# Editing a nanobody against a phospholipid scramblase-related protein

The starting design is a 122-residue nanobody with no reliable modelled position on its target, a phospholipid scramblase-related protein from Nocardioidaceae (possibly just one domain of it).

Target sequence: MQKIEVASIAGGADLAILSEPVLVINQKGKLVELRAEYAIYDRNGLQVAAVRGKRLSSRMQVVDMEGRPLFDLRRESNLLTSKVVVADEYGGKTGRIVPSMNPNKKDRRFKLEDAGNKLIGAVHSDDRGRHRDFHVQDTGGSVVARITKTRASLAKELFTKGDNYVVEFPGHVTGPLRLLSIAAALVVDTAFHQR

Starting nanobody: QVQLQESGGGSVQAGGSLTLSCAASGYSISDYNTGWFRQAPGKENEGVAAINAIDGSTTYADSVKGRFTISRDNAKDTVYLRMNSLKPEDTAIYYCASARPEEYWAGNYPYWGQGTQVTVSS

Folding the sequences together gives this model.
């Protein structure tokens, strides 16, 4: 009952994270602000969300600038698999991100599944082994999002340092696939950032 | 350089046994989780068995529990998969893979061998 006035009563007005055509995900302040691992900005440099939880933890929570839950990522893993369940602000399962463990180096890196575990999209690597460029497509093959790792000097008008992921939505993807695309940018960072 | 090489595949009749080997070089297998994965014709990769780097504990897919055993020899940097009571549905290309425990999500293996074919005929 805590979130009635923001999520359910917004009257069809989209939250920025659900409607902006470009989101910038920046890993900054993690040593200064222990609960926030990433900040999420719109294309104009306005922060619209924060990500709590360490990169390798079992949970990351995405919150708005008032600290209200937007969605969260929970790792369901054992040594044979690492699935990420994405849940909405009420804790309801929206879907999951499932690694494609393909030793033939096919470009499909993750499957995106709905709440019933039905395939609804996939994350593909576009730069073969560099892990900087990805796209998300639906089951019909349409590109619904692009995820690009960039240097800070390429990030819009933000004078942030460190790496950024830019998530672009060329169309008007909505619903589970929109949320999973945003979550996928966080997952690709944790899966492929080899330091 | 991290390298993995599988061996021990082949053809066997249903009910038979095979032991696969995964020879590691460029790292110590005691520092990495190791898993065996398989891809049957027309199917996605699936996890078969894995061994934890730190405590040596094992994990098995339900479909192979009681029939397959993963083990390792740290002195030889080799991980084994002993497969008993083989069935036609075990026919697949088997891959070994390794991952550091602290840098990757469990089940996300960046290093893979080239695979070895196991064929189980009725």
């Amino acid at each position: 009952m805590q979130k009635i006035e923001v999520a359910s009563i917004a009257g069809g007005a989209d939250l920025a994270i659900l409607s902006e055509p470009v989101l910038v995900i920046n890993q900054k302040g993690k040593l200064v602000e222990l609960r926030a691992e990433y900040a999420i900005y719109d294309r104009n440099g306005l922060q619209v969300a924060a990500v709590r939880g360490k990169r390798l933890s079992s949970r990351m929570q995405v919150v708005d600038m008032e600290g209200r839950p937007l969605f969260d990522l929970r790792r369901e893993s054992n040594l044979l698999t690492s699935k990420v369940v994405v849940a909405d602000e009420y804790g309801g399962k929206t879907g999951r991100i499932v690694p494609s463990m393909n030793p033939n180096k096919k470009d499909r890196r993750f499957k995106l599944e709905d709440a019933g575990n039905k395939l609804i999209g996939a994350v593909h690597s576009d730069d073969r082994g560099r892990h900087r460029d990805f796209h998300v497509q639906d089951t019909g093959g349409s590109v619904v999002a692009r995820i690009t790792k960039t240097r800070a000097s390429l990030a819009k008008e933000l004078f942030t340092k460190g790496d950024n992921y830019v998530v672009e939505f060329p169309g008007h993807v909505t619903g589970p696939l929109r949320l999973l695309s945003i979550a996928a940018a966080l997952v690709v960072d944790t899966a492929f950032h080899q330091r | 350089q991290v390298q993995l090489q599988e061996s021990g595949g082949g053809s066997v009749q249903a009910g038979g046994s095979l032991t696969l080997s995964c020879a590691a070089s460029g790292y110590s297998i005691s520092d990495y989780n190791t898993g065996w994965f398989r891809q049957a014709p027309g199917k996605e990769n699936e996890g078969v068995a894995a061994i934890n780097a730190i405590d040596g504990s094992t994990t098995y897919a339900d479909s192979v529990k009681g029939r397959f055993t993963i083990s390792r020899d740290n002195a030889k940097d080799t991980v084994y998969l002993r497969m008993n009571s083989l069935k036609p549905e075990d026919t697949a290309i088997y891959y070994c893979a390794s991952a550091r425990p602290e840098e990757y999500w469990a089940g996300n293996y960046p290093y893979w061998g080239q695979g070895t074919q196991v064929t189980v005929s009725s």

All structures and binding outcomes here are computed, not measured. Numbering is sequential along each chain, not by an antibody scheme. Each variant is compared with the working design, the best one so far.

## N52L/G107F

What do a leucine in CDR2 and a phenylalanine in CDR3 do?

Prediction: The pair is neutral. Despite the added hydrophobic surface, the nanobody still has no settled position, and the start remains the working design.

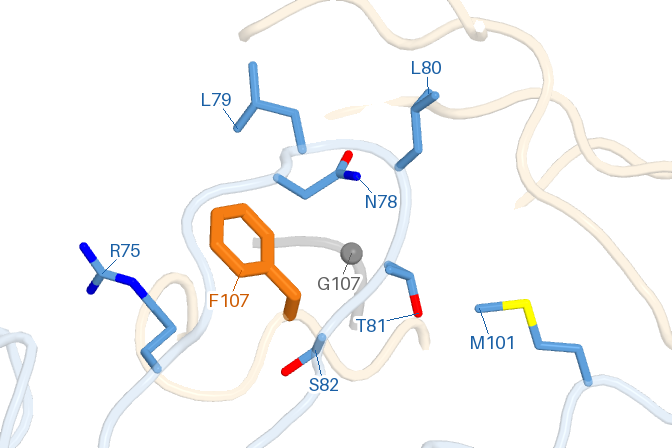
G107F near target residues R75, L79, S82 and M101, with the old side chain gray, the new one orange and the target's residues blue. These views use one predicted model apiece and draw its polar contacts as dashes; the text goes by what most predictions agree on, which may be fewer bonds.

## I51M

Does a more flexible side chain in CDR2 matter?

Prediction: I51M makes no appreciable difference and is dropped. The placement stays too uncertain to assign contacts.

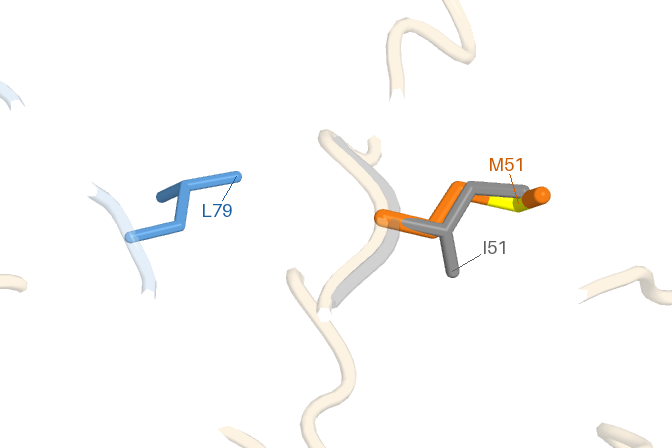
I51M and target L79, with the old binder laid onto the new pose.

## G107K

How does a positive charge fare in CDR3?

Prediction: G107K is harmless, with no gain. The lysine only grazes target R75, an unpromising partner of like charge, and is not kept.

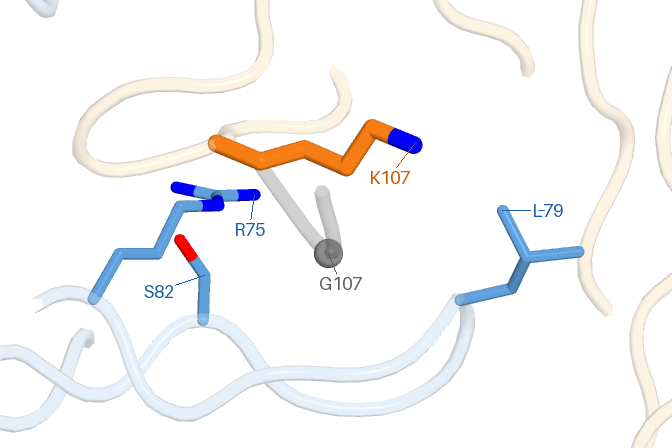
G107K with target R75, L79 and S82, the old binder overlaid on the new pose.

## Y104N/A106P

What if CDR3 takes an asparagine and a rigid proline?

Prediction: Both together are tolerated. The binder's N104 brushes target R75 and L79, while its P106 rests against target V84 and T190. These contacts bring no advantage, so the start stays.

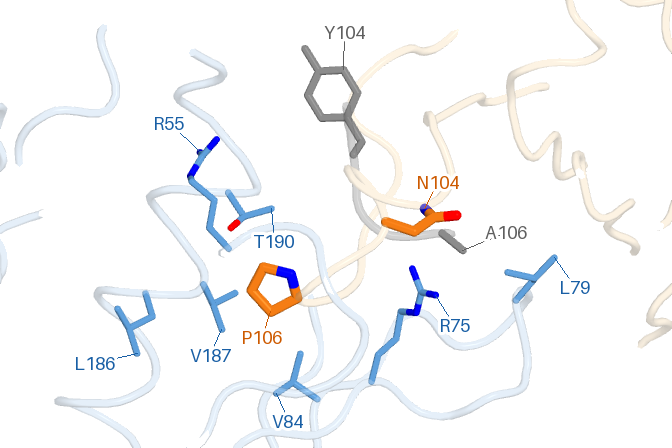
Y104N/A106P with target R75, L79, V84 and T190.

## A106I/G107F

What happens when two small CDR3 residues become large and hydrophobic?

Prediction: The pair is helpful and becomes the working design. Where there was no dependable pose, the binder's I106 now packs against target V84, P99, V187 and A191. Its F107 meets target P99, R108, F110, A191 and F192.

This largely nonpolar patch, formed by strands and a helix, plausibly rewards side chains that can cover it. G107F brought no gain alongside N52L, but neither edit has been tried alone, so the credit is shared.

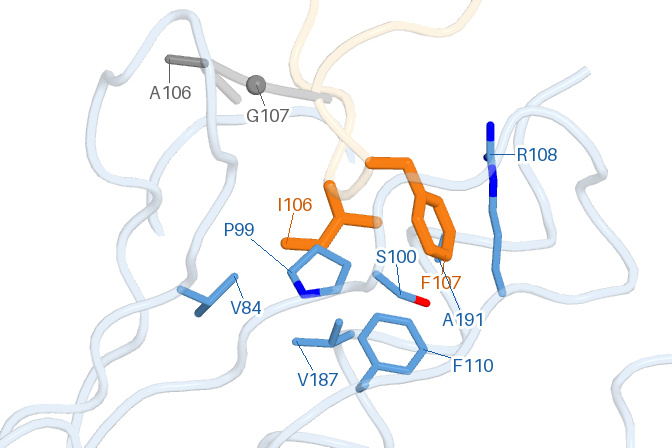
A106I/G107F with target V84, P99, F110, V187 and A191, the old binder overlaid on the new pose.

## I106F

How does an aromatic ring compare with isoleucine here?

Prediction: I106F is tolerated. The ring retains target V84 and V187 and trades P99 and A191 for T190, while its backbone hydrogen-bonds to target S82. The patch seems to accept either hydrophobic shape, and isoleucine stays.

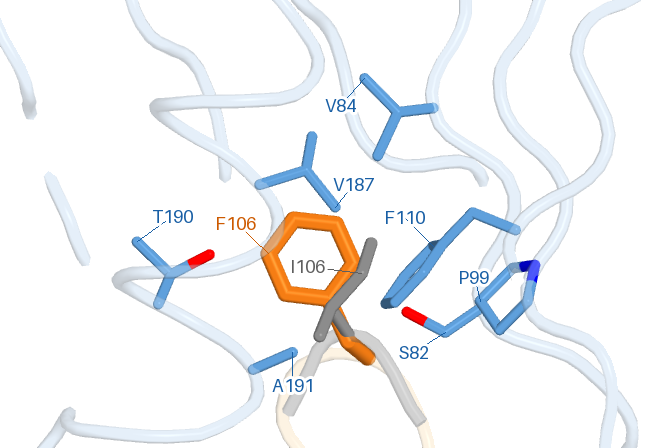
I106F among target S82, V84, P99, V187, T190 and A191.

## Y104S

What comes of shrinking this CDR3 tyrosine to serine?

Prediction: The edit is harmless. Tyrosine lies against target L56, S57, S58 and R75, whereas serine only skims L79 and S82. The binder's I106 also loses target V84 and P99. The contacts don't explain why these losses cost so little, and tyrosine remains.

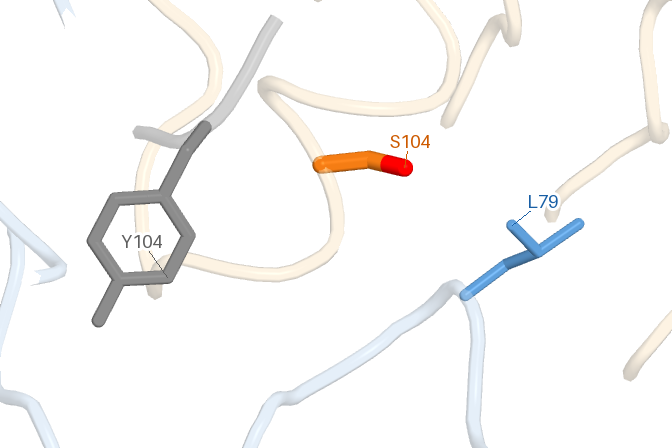
Y104S and target L79, with the old binder laid onto the new pose.

## I51L/S57R

Do a leucine and an arginine in CDR2 change things?

Prediction: The pair is neutral and is set aside. Binder position 51 just reaches target L79 with either side chain, and R57 loses serine's faint touch on that residue. Both positions appear peripheral.

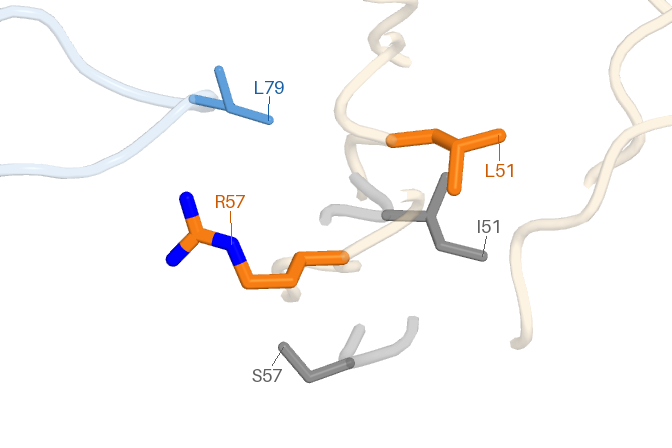
I51L/S57R beside target L79.

## F107T

What if a small polar residue replaces the CDR3 phenylalanine?

Prediction: F107T is tolerated, though not adopted. The ring's packing on target P99, R108, F110, A191 and F192 gives way to hydrogen bonds: from threonine's side chain to the backbone of target N78 and T81, and from its backbone to target S82. The binder's W105 also gains target R59 and L73. These contacts may offset the missing ring.

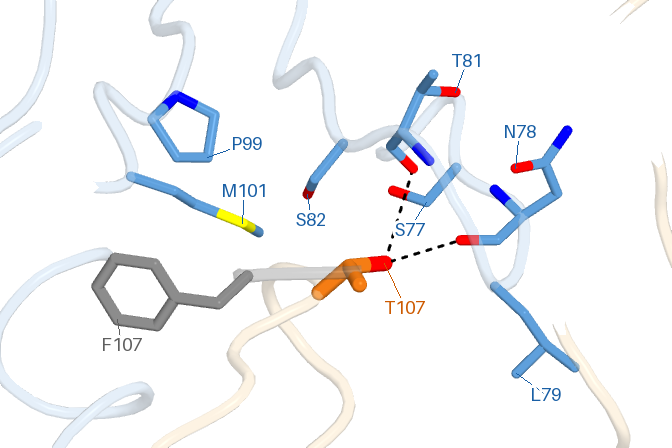
F107T with target N78, T81, S82 and P99.

## N33G/Y104R

How do a glycine in CDR1 and an arginine in CDR3 fare?

Prediction: The combination is damaging and is discarded. Binder position 33 loses its packing on target L79. The binder's R104 leaves tyrosine's contacts to pack on target L79 and hydrogen-bond to the N78 and L79 backbone, but it sits close to positively charged target R75.

Repulsion, lost packing or both could be responsible. New contacts from binder T59 to target L79 and binder I106 to target F110 evidently do not compensate.

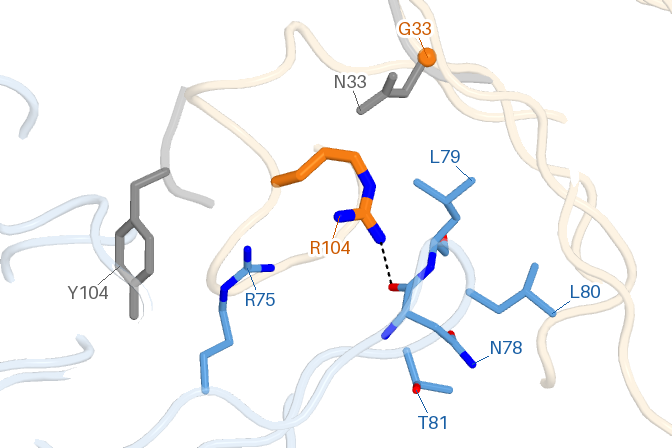
N33G/Y104R with target R75, N78 and L79, the old binder overlaid on the new pose.

## Y104D

What does a negative charge do at this CDR3 position?

Prediction: Y104D is advantageous and joins the working design. In place of tyrosine's packing, aspartate forms a salt bridge with target R195 and a hydrogen bond from its backbone to target R75. Next door, the binder's W105 gains target S58, R59 and L73.

Since serine brought no gain, simply removing the ring is an unlikely explanation. An acid probably suits this arginine-rich neighborhood, which also fits the result of the R104 variant.

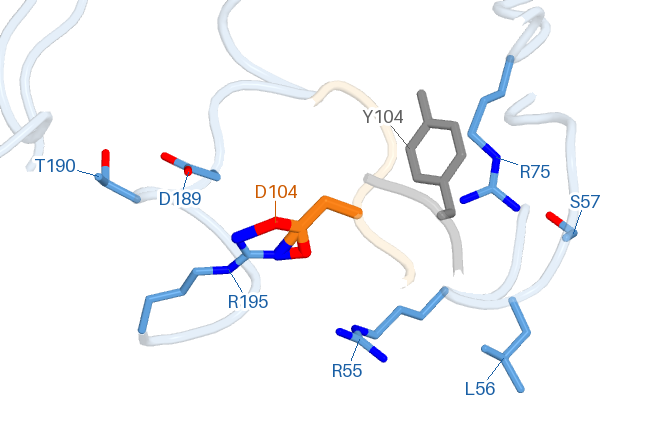
Y104D with target L56, S57, R75 and R195.

## Y109F

How much does one CDR3 hydroxyl matter?

Prediction: Y109F is severely damaging, so tyrosine stays. The binder's Y109 hydrogen-bonds to the backbone of target L79 and packs against target M101. With phenylalanine, the nanobody no longer has a reliable pose. Only the hydroxyl differs, suggesting that its hydrogen bond helps fix CDR3 against the target loop.

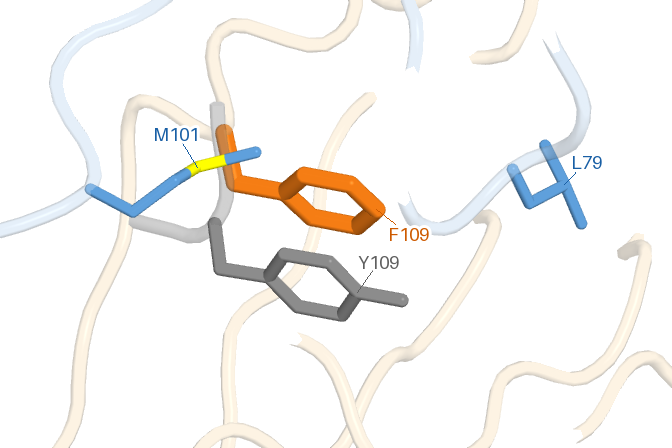
Y109F with target L79 and M101.

## F107K/P110S

What follows from putting lysine and serine into CDR3?

Prediction: The pair is harmful and is not kept. In the current pose, the binder's F107 packs on target S82 and M101. Lysine preserves only the backbone hydrogen bond to S82, while binder S110 loses proline's light touch on target R108.

Binder W105 and W112 also lose target V187 and N102, respectively. Reduced packing or a looser loop might explain the decline, but the two edits cannot be separated.

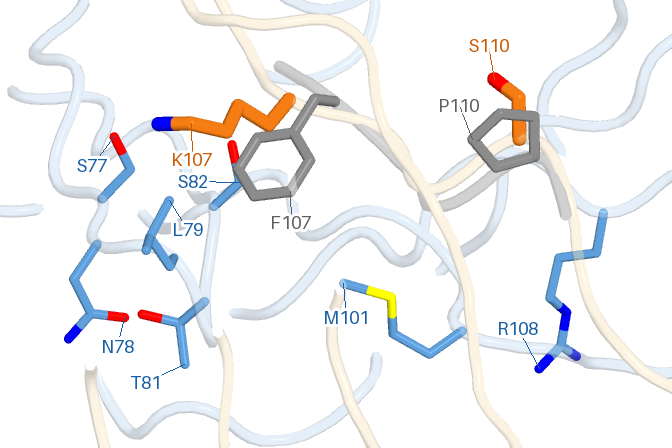
F107K/P110S with target S82, M101 and R108.

## N108L

What if a CDR3 asparagine becomes a similarly sized leucine?

Prediction: N108L is helpful and is carried forward. Asparagine only skirts target residues 99 to 102 and R108. Leucine packs against target L80, T81, S82 and M101, and the pose shifts.

The binder's framework gains contacts, F37 with target L80 and N45 with target M101. Binder D104 now forms a salt bridge with target R75, while binder W105 leaves target S58, R59 and M60. A nonpolar side chain probably fits better between the target loops carrying L80 and M101, though the whole rearrangement may contribute.

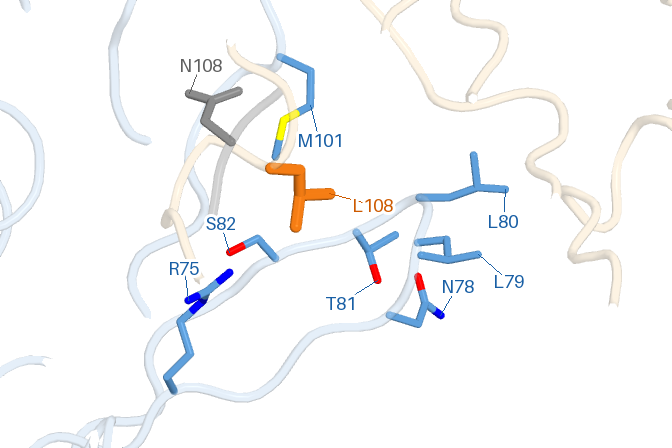
N108L with target L80, T81, S82 and M101, the old binder overlaid on the new pose.

## W105G/F107G

What happens when two CDR3 aromatics become glycine?

Prediction: The change is very harmful, and the working design stands. Binder position 105 retains its backbone hydrogen bond to target R75, but loses tryptophan's packing on target R108 and its hydrogen bond to the A191 backbone. Binder position 107 gives up target P99, R108, F110 and F192, and merely brushes M101.

The binder's L108 gains target A191 but loses L80 and T81, and its F37 also loses L80. Missing bulk and extra flexibility may both contribute, and neither edit can be blamed alone.

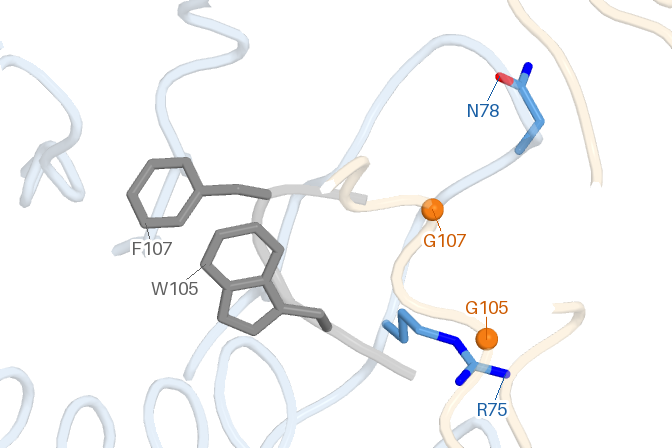
W105G/F107G with target R75 and N78, the old binder overlaid on the new pose.

## The resulting design

The best design carries Y104D/A106I/G107F/N108L. It is predicted to bind far better than the start, with a moderately confident interface.

Final sequence: QVQLQESGGGSVQAGGSLTLSCAASGYSISDYNTGWFRQAPGKENEGVAAINAIDGSTTYADSVKGRFTISRDNAKDTVYLRMNSLKPEDTAIYYCASARPEEDWIFLYPYWGQGTQVTVSS

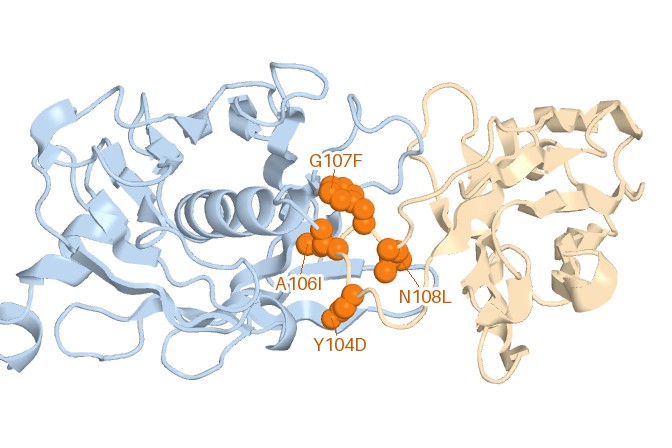
The whole final complex, with the target pale blue, the binder pale orange and side chains that differ from the start as orange spheres.

## What this target wants

The predictions favor an interface carried by binder positions 104 to 109 in CDR3. Position 104 does best with an acid near target R75 and R195. Hydrophobic residues at 106 and 107 cover the patch around target P99, F110, A191 and F192, with binder W105 alongside. There is some latitude, since phenylalanine at 106 and threonine at 107 are each tolerated in an earlier working design.

Binder position 108 favors leucine between target L80 and M101, and 109 favors tyrosine, whose hydroxyl reaches the target's L79 backbone. The modelled framework adds support, with binder F37 on target L80 and M101, W112 on target residues 101 to 103, and E44 paired with target R109.

Above all, the predictions argue against removing the binder's Y109 hydroxyl or stripping both aromatics from 105 and 107. Positive charges at binder positions 104 and 107 also deserve caution, although the losses seen with them come from paired edits.